Biochemist: How does the starting nanobody sit on its target, a putative bacterial pterin-4-alpha-carbinolamine dehydratase?

Target: MPETLNPQQFNDLDNWDVDEKGQKISRSFKFKDFKEAWAFMSKCADYAEKMDHHPEWSNVYNKVEVTLTTHDAGGLTQKDLHLAQAMNSFSG

Starting nanobody: QVQLQESGGGLVQPGGSLRLSCAASGLLDDILSMSWYRQAPGKERELVATTFVDIGLTQYADSVKGRFTISRDNAKNTVSLQMNSLKPEDTAVYYCNLWDRLRGKVDEYWGQGTQVTVSS

Backbone model:
């Protein structure tokens, strides 16, 4: 059973919001245009596939909305934290 | 199976430098990332630096930017952390961290840690 993380373990994670129950994290990313948003999503998709851990996300033009959670654990795990760190890195 | 061994810690004066090294051994296939974390007494473990292997992208905590440099030797599965201009606030146990994918399974590995002490 994957071990869940508490909200304080996400304090160093820039620009992500932890939901009220501590079960999901979310961030909105904004880019110059669709091409840059798609390039970001493509990098994230490749890394998510390598991690076997995938986001709940949507894209409208230059905006990408991301929510991360670990359904099997019923909350947040190290995979959510790591993928979020990767997405932050890929966005800058 | 997979083992991470840190080295290079020690006692150093403020303004000094240290180079940490982490050697990964065991069966590894598709290393996703290698990272350094640190934990000071009474504090939560915090990310210091990460390198994302396939992309070659590195990231640093704001508190160490410009002073620390992470680097990787692909041939040896070794990651290093060059720490310059050390401050007493850098005193902590430093841990190596690795994410790997082997035969469809993704696992996280931690080293045992190496002590860095910055003091007069």
């Amino acid at each position: 059973m994957p071990e869940t993380l508490n909200p304080q373990q996400f304090n160093d994670l820039d620009n992500w919001d932890v939901d009220e129950k501590g079960q999901k994290i979310s961030r909105s990313f904004k880019f110059k245009d669709f091409k840059e948003a798609w390039a970001f999503m493509s990098k994230c998709a490749d890394y998510a596939e390598k991690m076997d851990h995938h986001p709940e996300w949507s894209n409208v033009y230059n905006k990408v909305e991301v929510t991360l959670t670990t359904h099997d654990a019923g909350g947040l795990t190290q995979k959510d934290l790591h993928l979020a760190q990767a997405m932050n890195s890929f966005s800058g | 199976q997979v083992q991470l061994q840190e080295s290079g810690g020690g006692l150093v004066q403020p303004g000094g430098s240290l180079r940490l090294s982490c050697a990964a051994s065991g069966l590894l296939d598709d290393i996703l990332s290698m990272s350094w974390y640190r934990q000071a007494p009474g504090k939560e473990r915090e990310l210091v630096a990460t390198t994302f292997v396939d992309i070659g992208l590195t990231q640093y905590a704001d508190s160490v930017k410009g002073r620390f440099t992470i680097s990787r030797d692909n041939a040896k599965n070794t990651v290093s952390l060059q720490m310059n201009s050390l401050k007493p606030e850098d005193t902590a146990v430093y841990y190596c961290n690795l994410w790997d994918r082997l035969r469809g399974k993704v696992d996280e590995y931690w080293g045992q840690g190496t002590q860095v002490t910055v003091s007069s």

Structural biologist: It lies across a mostly helical surface. With each chain numbered sequentially, binder Leu32 rests on target Tyr47, Lys50 and Met51, CDR2 covers the target around Phe90, and CDR3 reaches target Met51 and the stretch from Gln78 to His82. All structures and binding effects here, however plausible, are computed rather than measured.

Biochemist: The first candidate combines p.Asp30Leu and p.Val106Ile. Asp30 in CDR1 has no steady partner, while Val106 in CDR3 rests on target Met51. How does binding shift, if at all?

Structural biologist: It is predicted to shift sharply downward. No reliable pose emerges, and this pair alone cannot tell us which change is responsible.

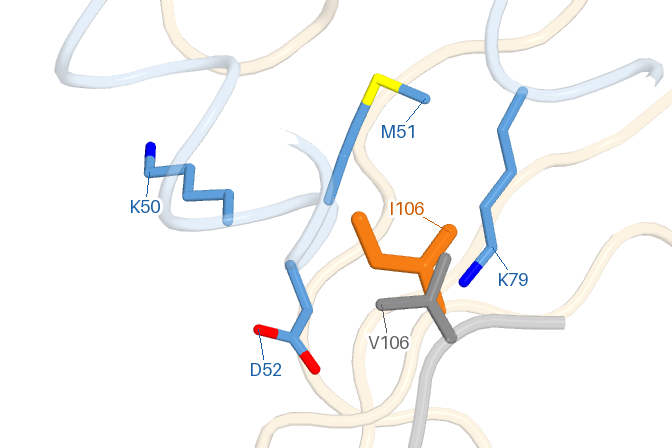
The p.Val106Ile change, overlaid on the parent's pose near target Met51 and Lys79, with old side chains gray, new ones orange and target residues blue. Throughout, dashed lines are the polar contacts of just the one model drawn; the description keeps to bonds found in a majority of the models.

Biochemist: Binder Asp54 in CDR2 forms a salt bridge with target Lys50. What is the expected outcome of p.Asp54Asn?

Structural biologist: Probably diminished binding, as modelled. The pose changes, and Asn54 finds no lasting partner. Asparagine keeps the shape but drops the charge, which may matter in a parent with no other salt bridge to that lysine.

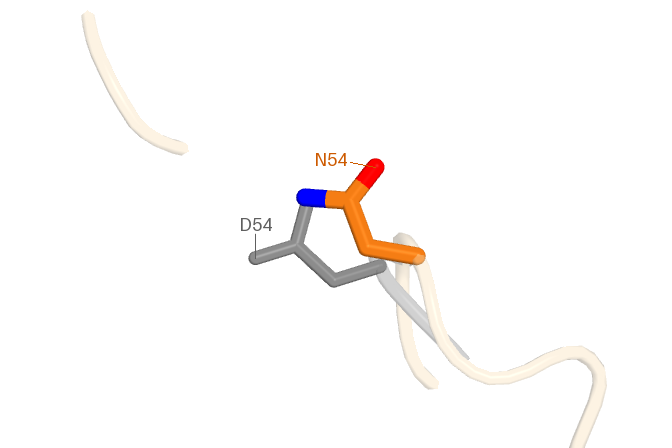
The p.Asp54Asn change, with the old binder overlaid on the new pose and no target residue close enough to draw.

Biochemist: Ser33 in CDR1 hydrogen-bonds to target His82, and Phe52 in CDR2 lies against target Tyr47, Ala86, Ser89 and Phe90. How would you classify p.Ser33Tyr with p.Phe52Arg?

Structural biologist: Strongly affinity-reducing, by prediction, with no credible pose. Either a charge on that largely nonpolar patch or a bulky ring replacing serine could be the cause.

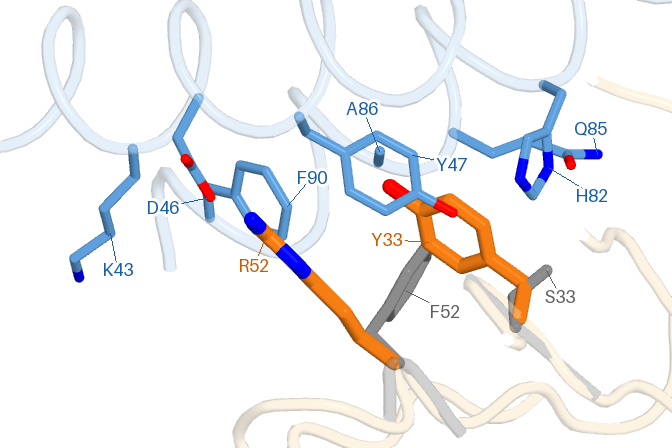
The p.Phe52Arg and p.Ser33Tyr changes, overlaid on the parent's pose near target Tyr47, His82 and Phe90.

Biochemist: Next, p.Phe52Gly comes with p.Arg101Met. Arg101 in CDR3 hydrogen-bonds to the backbone of target Glu49 and Lys50. Which way does binding move?

Structural biologist: Far downward in the prediction, and the placement is uncertain. Glycine removes the aromatic ring and methionine lacks arginine's side-chain donors, so both losses are suspects.

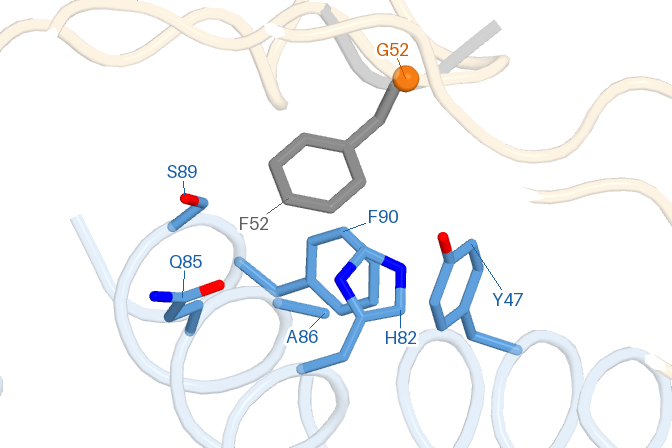
The p.Phe52Gly change, overlaid on the parent's pose near target Tyr47, Ala86 and Phe90.

Biochemist: What do you expect from p.Val106Ile alone, where the valine meets target Met51?

Structural biologist: Much weaker binding is predicted, again without a dependable pose. This change could therefore account for the first candidate's result by itself. The site may be tight, though no contacts show why one extra carbon costs so much.

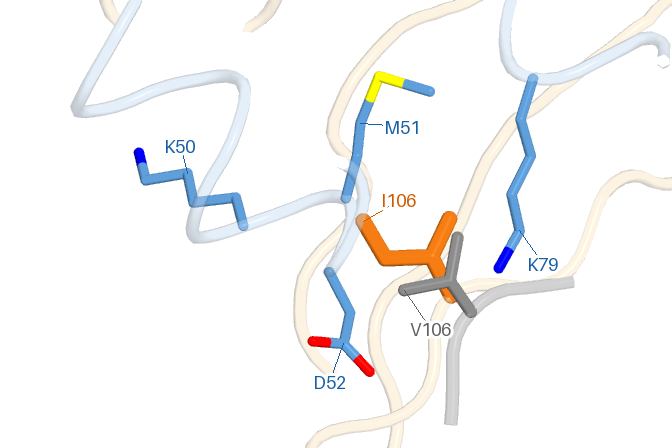
The p.Val106Ile change, overlaid on the parent's pose near target Lys50, Met51, Asp52 and Lys79.

Biochemist: How would you class p.Val106His with p.Glu108Asp? Besides the valine's contact with target Met51, Glu108 in CDR3 grazes target Gln78.

Structural biologist: As heavily affinity-reducing in the prediction. The binder settles nowhere convincingly. Histidine is larger and more polar than valine and may fit poorly, but the shorter acid could contribute.

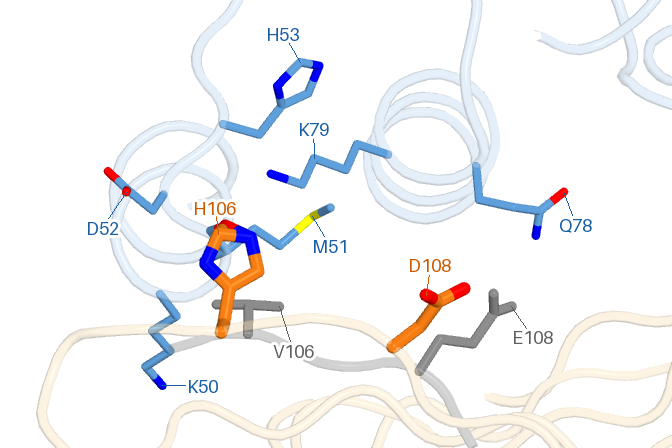
The p.Val106His and p.Glu108Asp changes near target Met51, Gln78 and Lys79.

Biochemist: Does binding shift with p.Ser33Tyr and p.Phe52Tyr, at the serine bonded to target His82 and the ring beside target Tyr47?

Structural biologist: The predicted shift is steeply downward, with no trustworthy pose. Keeping an aromatic ring at 52 is not enough. Tyr33 is a shared suspect with the earlier pair, though neither candidate isolates it.

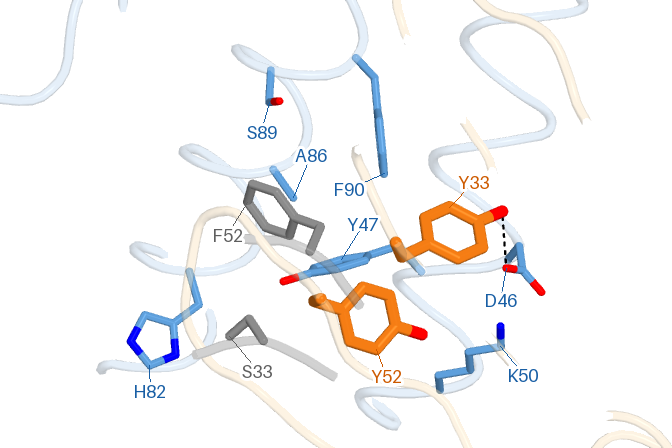
The p.Phe52Tyr and p.Ser33Tyr changes near target Tyr47, His82 and Phe90.

Biochemist: What is expected of p.Asp30Glu with p.Ile55Phe? Asp30 has no steady contact, and Ile55 in CDR2 leans on target Phe90.

Structural biologist: Improved binding is expected, and this becomes the parent. Glu30 forms a salt bridge with target Lys50, while Phe55 spreads over target Lys43, Asp46, Tyr47 and Phe90. The longer acid and the broader ring may both help, but their shares are unknown.

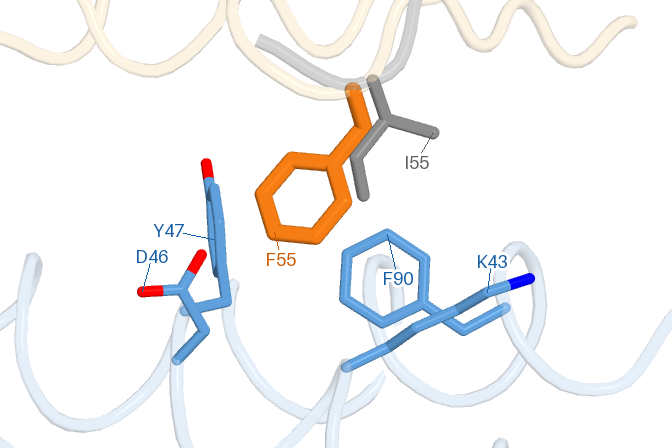
The p.Ile55Phe change near target Lys43, Asp46, Tyr47 and Phe90.

Biochemist: In this parent, Gln59 in CDR2 touches target Ser89, and Val106 touches target Met51 and Lys79. How do you classify p.Gln59Asn with p.Val106Trp?

Structural biologist: As predicted to reduce affinity greatly. Asn59 only brushes target Gln85 and Ser89. Trp106 adds target His82 to the valine's partners, but binder Leu32 loses target Met51 and binder Phe52 loses target Phe90. The large ring may be displacing the binder, although the shortened amide could also matter.

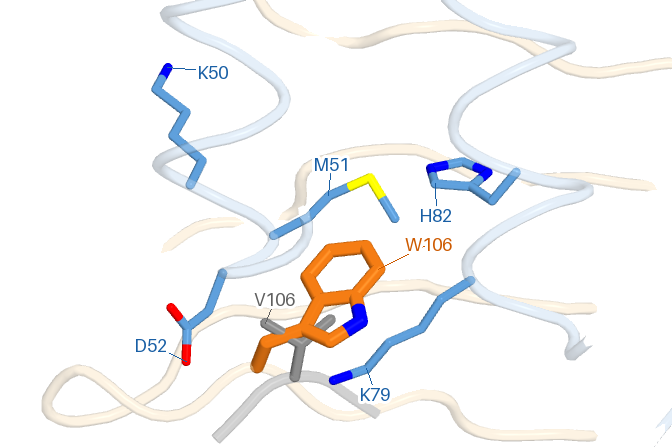
The p.Val106Trp change near target Met51, Lys79 and His82.

Biochemist: Glu30 pairs with target Lys50, and Phe52 still covers its patch around target Ala86. Where does binding go with p.Glu30Ile and p.Phe52Met?

Structural biologist: Far down, as modelled, leaving no reliable pose. Isoleucine cannot form the salt bridge, and flexible methionine may be a poor substitute for a flat ring. Their effects cannot be separated.

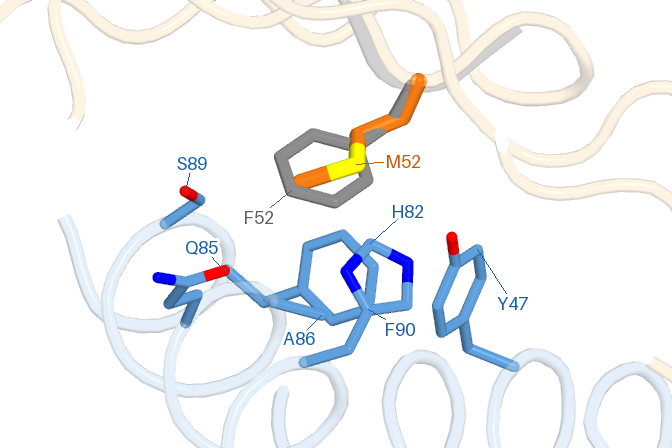
The p.Phe52Met change, overlaid on the parent's pose near target Tyr47, Ala86 and Phe90.

Biochemist: Asp54 both lies against target Lys50 and pairs with its charge. What is the expected result of p.Asp54Ile?

Structural biologist: Binding is predicted to be about the same, so the parent stays. Ile54 nestles against target Tyr47 and Lys50. Nonpolar contact may offset the lost salt bridge, especially now that binder Glu30 offers the lysine another acid.

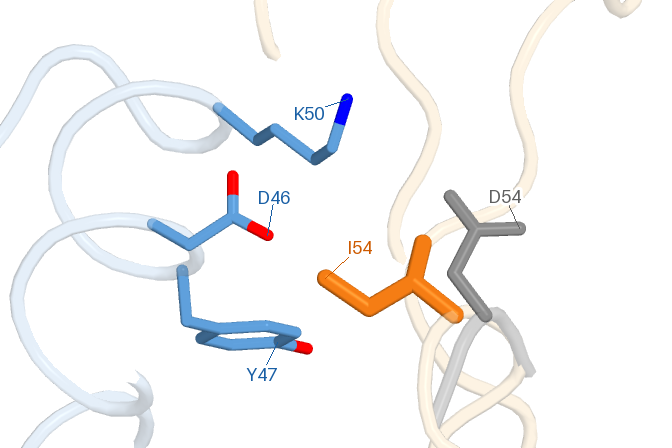
The p.Asp54Ile change near target Asp46, Tyr47 and Lys50.

Biochemist: Ser33 bonds to target His82, and Leu57 in CDR2 rests on target Phe90. Is p.Ser33Gly with p.Leu57Phe enhancing, reducing or neutral?

Structural biologist: Affinity-reducing, by prediction. Gly33 only skims target Tyr47 and His82, while Phe57 meets target Ser89 and Phe90. Binder Leu32 gains a backbone hydrogen bond to target Tyr47 and binder Tyr37 bonds to target Gln78, but binder Val106 loses target Lys79. These contacts do not clearly explain the decline.

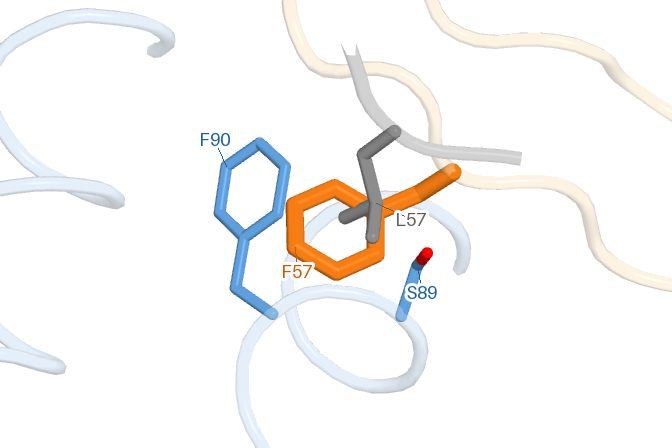
The p.Leu57Phe change near target Ser89 and Phe90.

Biochemist: How does binding respond to p.Asp54Trp with p.Leu57Tyr, replacing the partners of target Lys50 and Phe90?

Structural biologist: It is predicted to fall. Trp54 touches target Lys50 without a salt bridge. Tyr57 hydrogen-bonds to target Lys43 and lies against Ser89 and Phe90, while binder Val106 again loses target Lys79. Both pairs with a ring at 57 fare worse, hinting that bulk is unhelpful there.

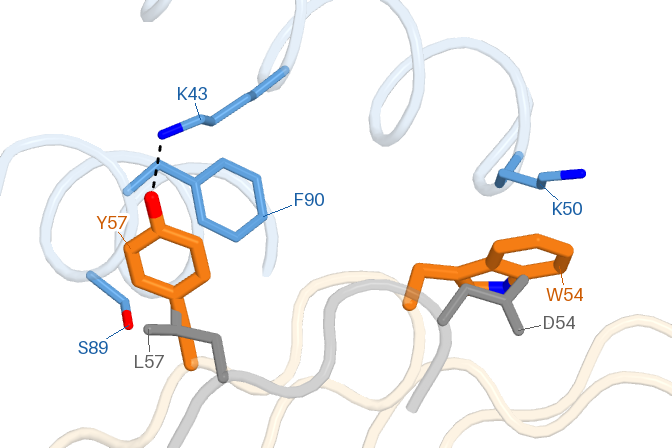
The p.Leu57Tyr and p.Asp54Trp changes near target Lys43, Lys50, Ser89 and Phe90.

Biochemist: Trp99 in CDR3 lies across target Gln78, Lys79 and His82, and Glu108 touches target Gln78. What should we expect from p.Trp99Thr with p.Glu108Leu?

Structural biologist: Greatly diminished binding is expected. Thr99 hardly reaches target His82, although Leu108 meets target Gln78 and Lys79. The framework gains hydrogen bonds, but binder Leu32 and Phe52 both lose target Tyr47. Removing the broad indole is a plausible cause, though it is not isolated.

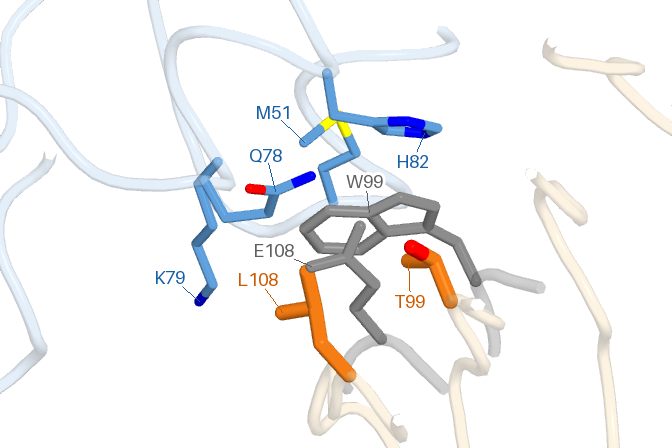
The p.Trp99Thr and p.Glu108Leu changes near target Gln78, Lys79 and His82.

Biochemist: Asp54 pairs with target Lys50, while Arg101 rests on that lysine and bonds to its backbone. Which class fits p.Asp54Tyr with p.Arg101Trp?

Structural biologist: The prediction is affinity-reducing. Trp101 preserves both contacts, and Tyr54 covers target Asp46, Tyr47 and Lys50. However, the salt bridge from 54 disappears, binder Leu32 loses target Met51 and binder Phe52 loses target Phe90. The two rings may crowd the area around the lysine.

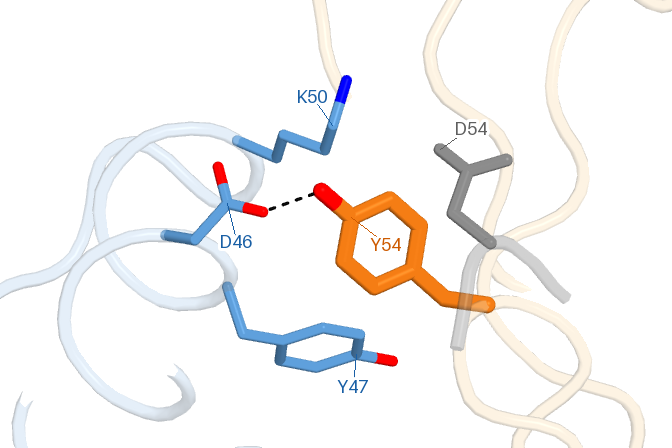
The p.Asp54Tyr change near target Asp46, Tyr47 and Lys50.

Biochemist: Does p.Leu57Gly, at the leucine touching target Phe90, shift binding?

Structural biologist: It shifts upward in the prediction, making this the parent. Gly57 just brushes target Ser89, and some loop packing is lost. In the framework, however, Tyr37 bonds to target Gln78 and meets Leu81, while binder Glu44 bonds to target Asn6. Removing the side chain may let the binder settle differently, which fits the results with rings here.

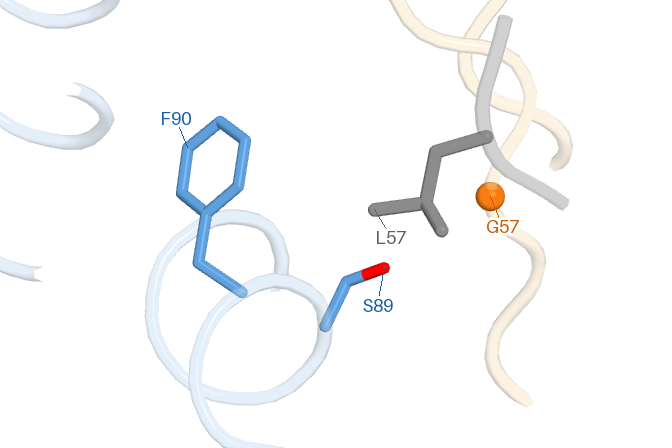
The p.Leu57Gly change near target Ser89 and Phe90.

Biochemist: Asp54 now touches target Tyr47 and pairs with Lys50, but sits near the like charge of target Asp46. What is the outlook for p.Asp54Phe?

Structural biologist: It is predicted to give much weaker binding. Phe54 keeps only packing against target Lys50. Binder Thr50 loses a hydrogen bond to target Gln85, and binder Phe55 loses target Ala86 and Ser89. Since isoleucine was tolerated earlier, the ring's shape may matter more than the missing charge.

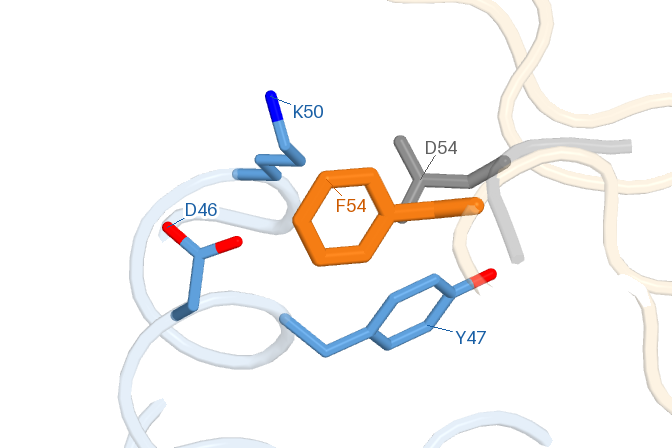
The p.Asp54Phe change near target Asp46, Tyr47 and Lys50.

Biochemist: How would you classify p.Ser33Gly with p.Val53Gly? Ser33 bonds to target His82, while Val53 in CDR2 has no steady partner.

Structural biologist: Strongly affinity-enhancing, by prediction, and both changes are kept. Gly33 skims target Tyr47 and His82, and Gly53 makes no lasting contact. Binder Leu32 gains a backbone hydrogen bond to target Tyr47 and regains Met51. Binder Glu30 lies against target Lys50, while binder Asp54 gives up its salt bridge and packing. The glycines may let the loops reseat, but neither earns sole credit, since Gly33 also appeared in a poorer candidate.

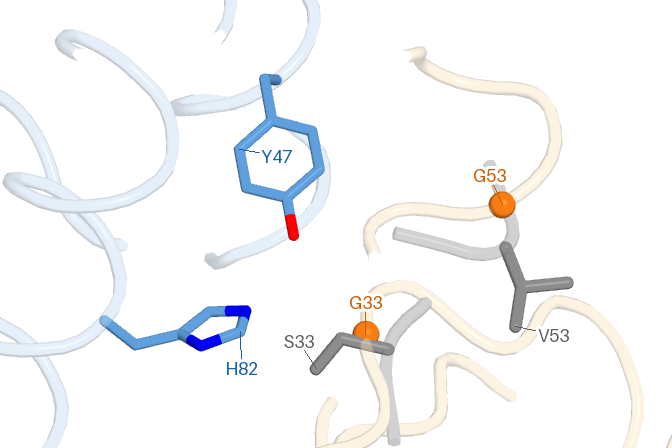
The p.Ser33Gly and p.Val53Gly changes near target Tyr47 and His82.

Biochemist: Which design is best overall?

Structural biologist: That last candidate, carrying p.Asp30Glu, p.Ser33Gly, p.Val53Gly, p.Ile55Phe and p.Leu57Gly. It is predicted to bind far better than the start, with a confidently modelled interface.

Final nanobody: QVQLQESGGGLVQPGGSLRLSCAASGLLDEILGMSWYRQAPGKERELVATTFGDFGGTQYADSVKGRFTISRDNAKNTVSLQMNSLKPEDTAVYYCNLWDRLRGKVDEYWGQGTQVTVSS

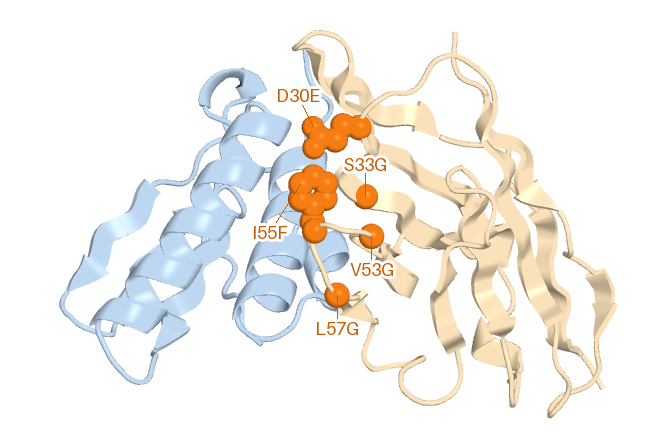
The whole final complex, with the target pale blue, the binder pale orange and side chains that differ from the start as orange spheres.

Biochemist: So what does this target want from a binder?

Structural biologist: The predictions favor nonpolar cover for target Tyr47, Met51, Ala86 and Phe90, supplied by binder Leu32, Phe52, Phe55 and a compact Val106. A broad ring, binder Trp99, suits target Gln78, Lys79 and His82. Target Lys50 takes an acid, binder Glu30, at its side chain and a donor, binder Arg101, at its backbone. Binder Tyr37, Glu44 and Thr50 add hydrogen bonds to target Gln78, Asn6 and Gln85.

They also favor glycine at binder position 57, and at 33 and 53 together. They argue against enlarging Val106 or putting a ring at 54. Replacing Phe52 or Trp99, or placing rings at 33 or 57, also looks unfavorable, though that evidence comes only from paired changes. Extra contacts at one position seem of little value when the rest of the interface loses its fit.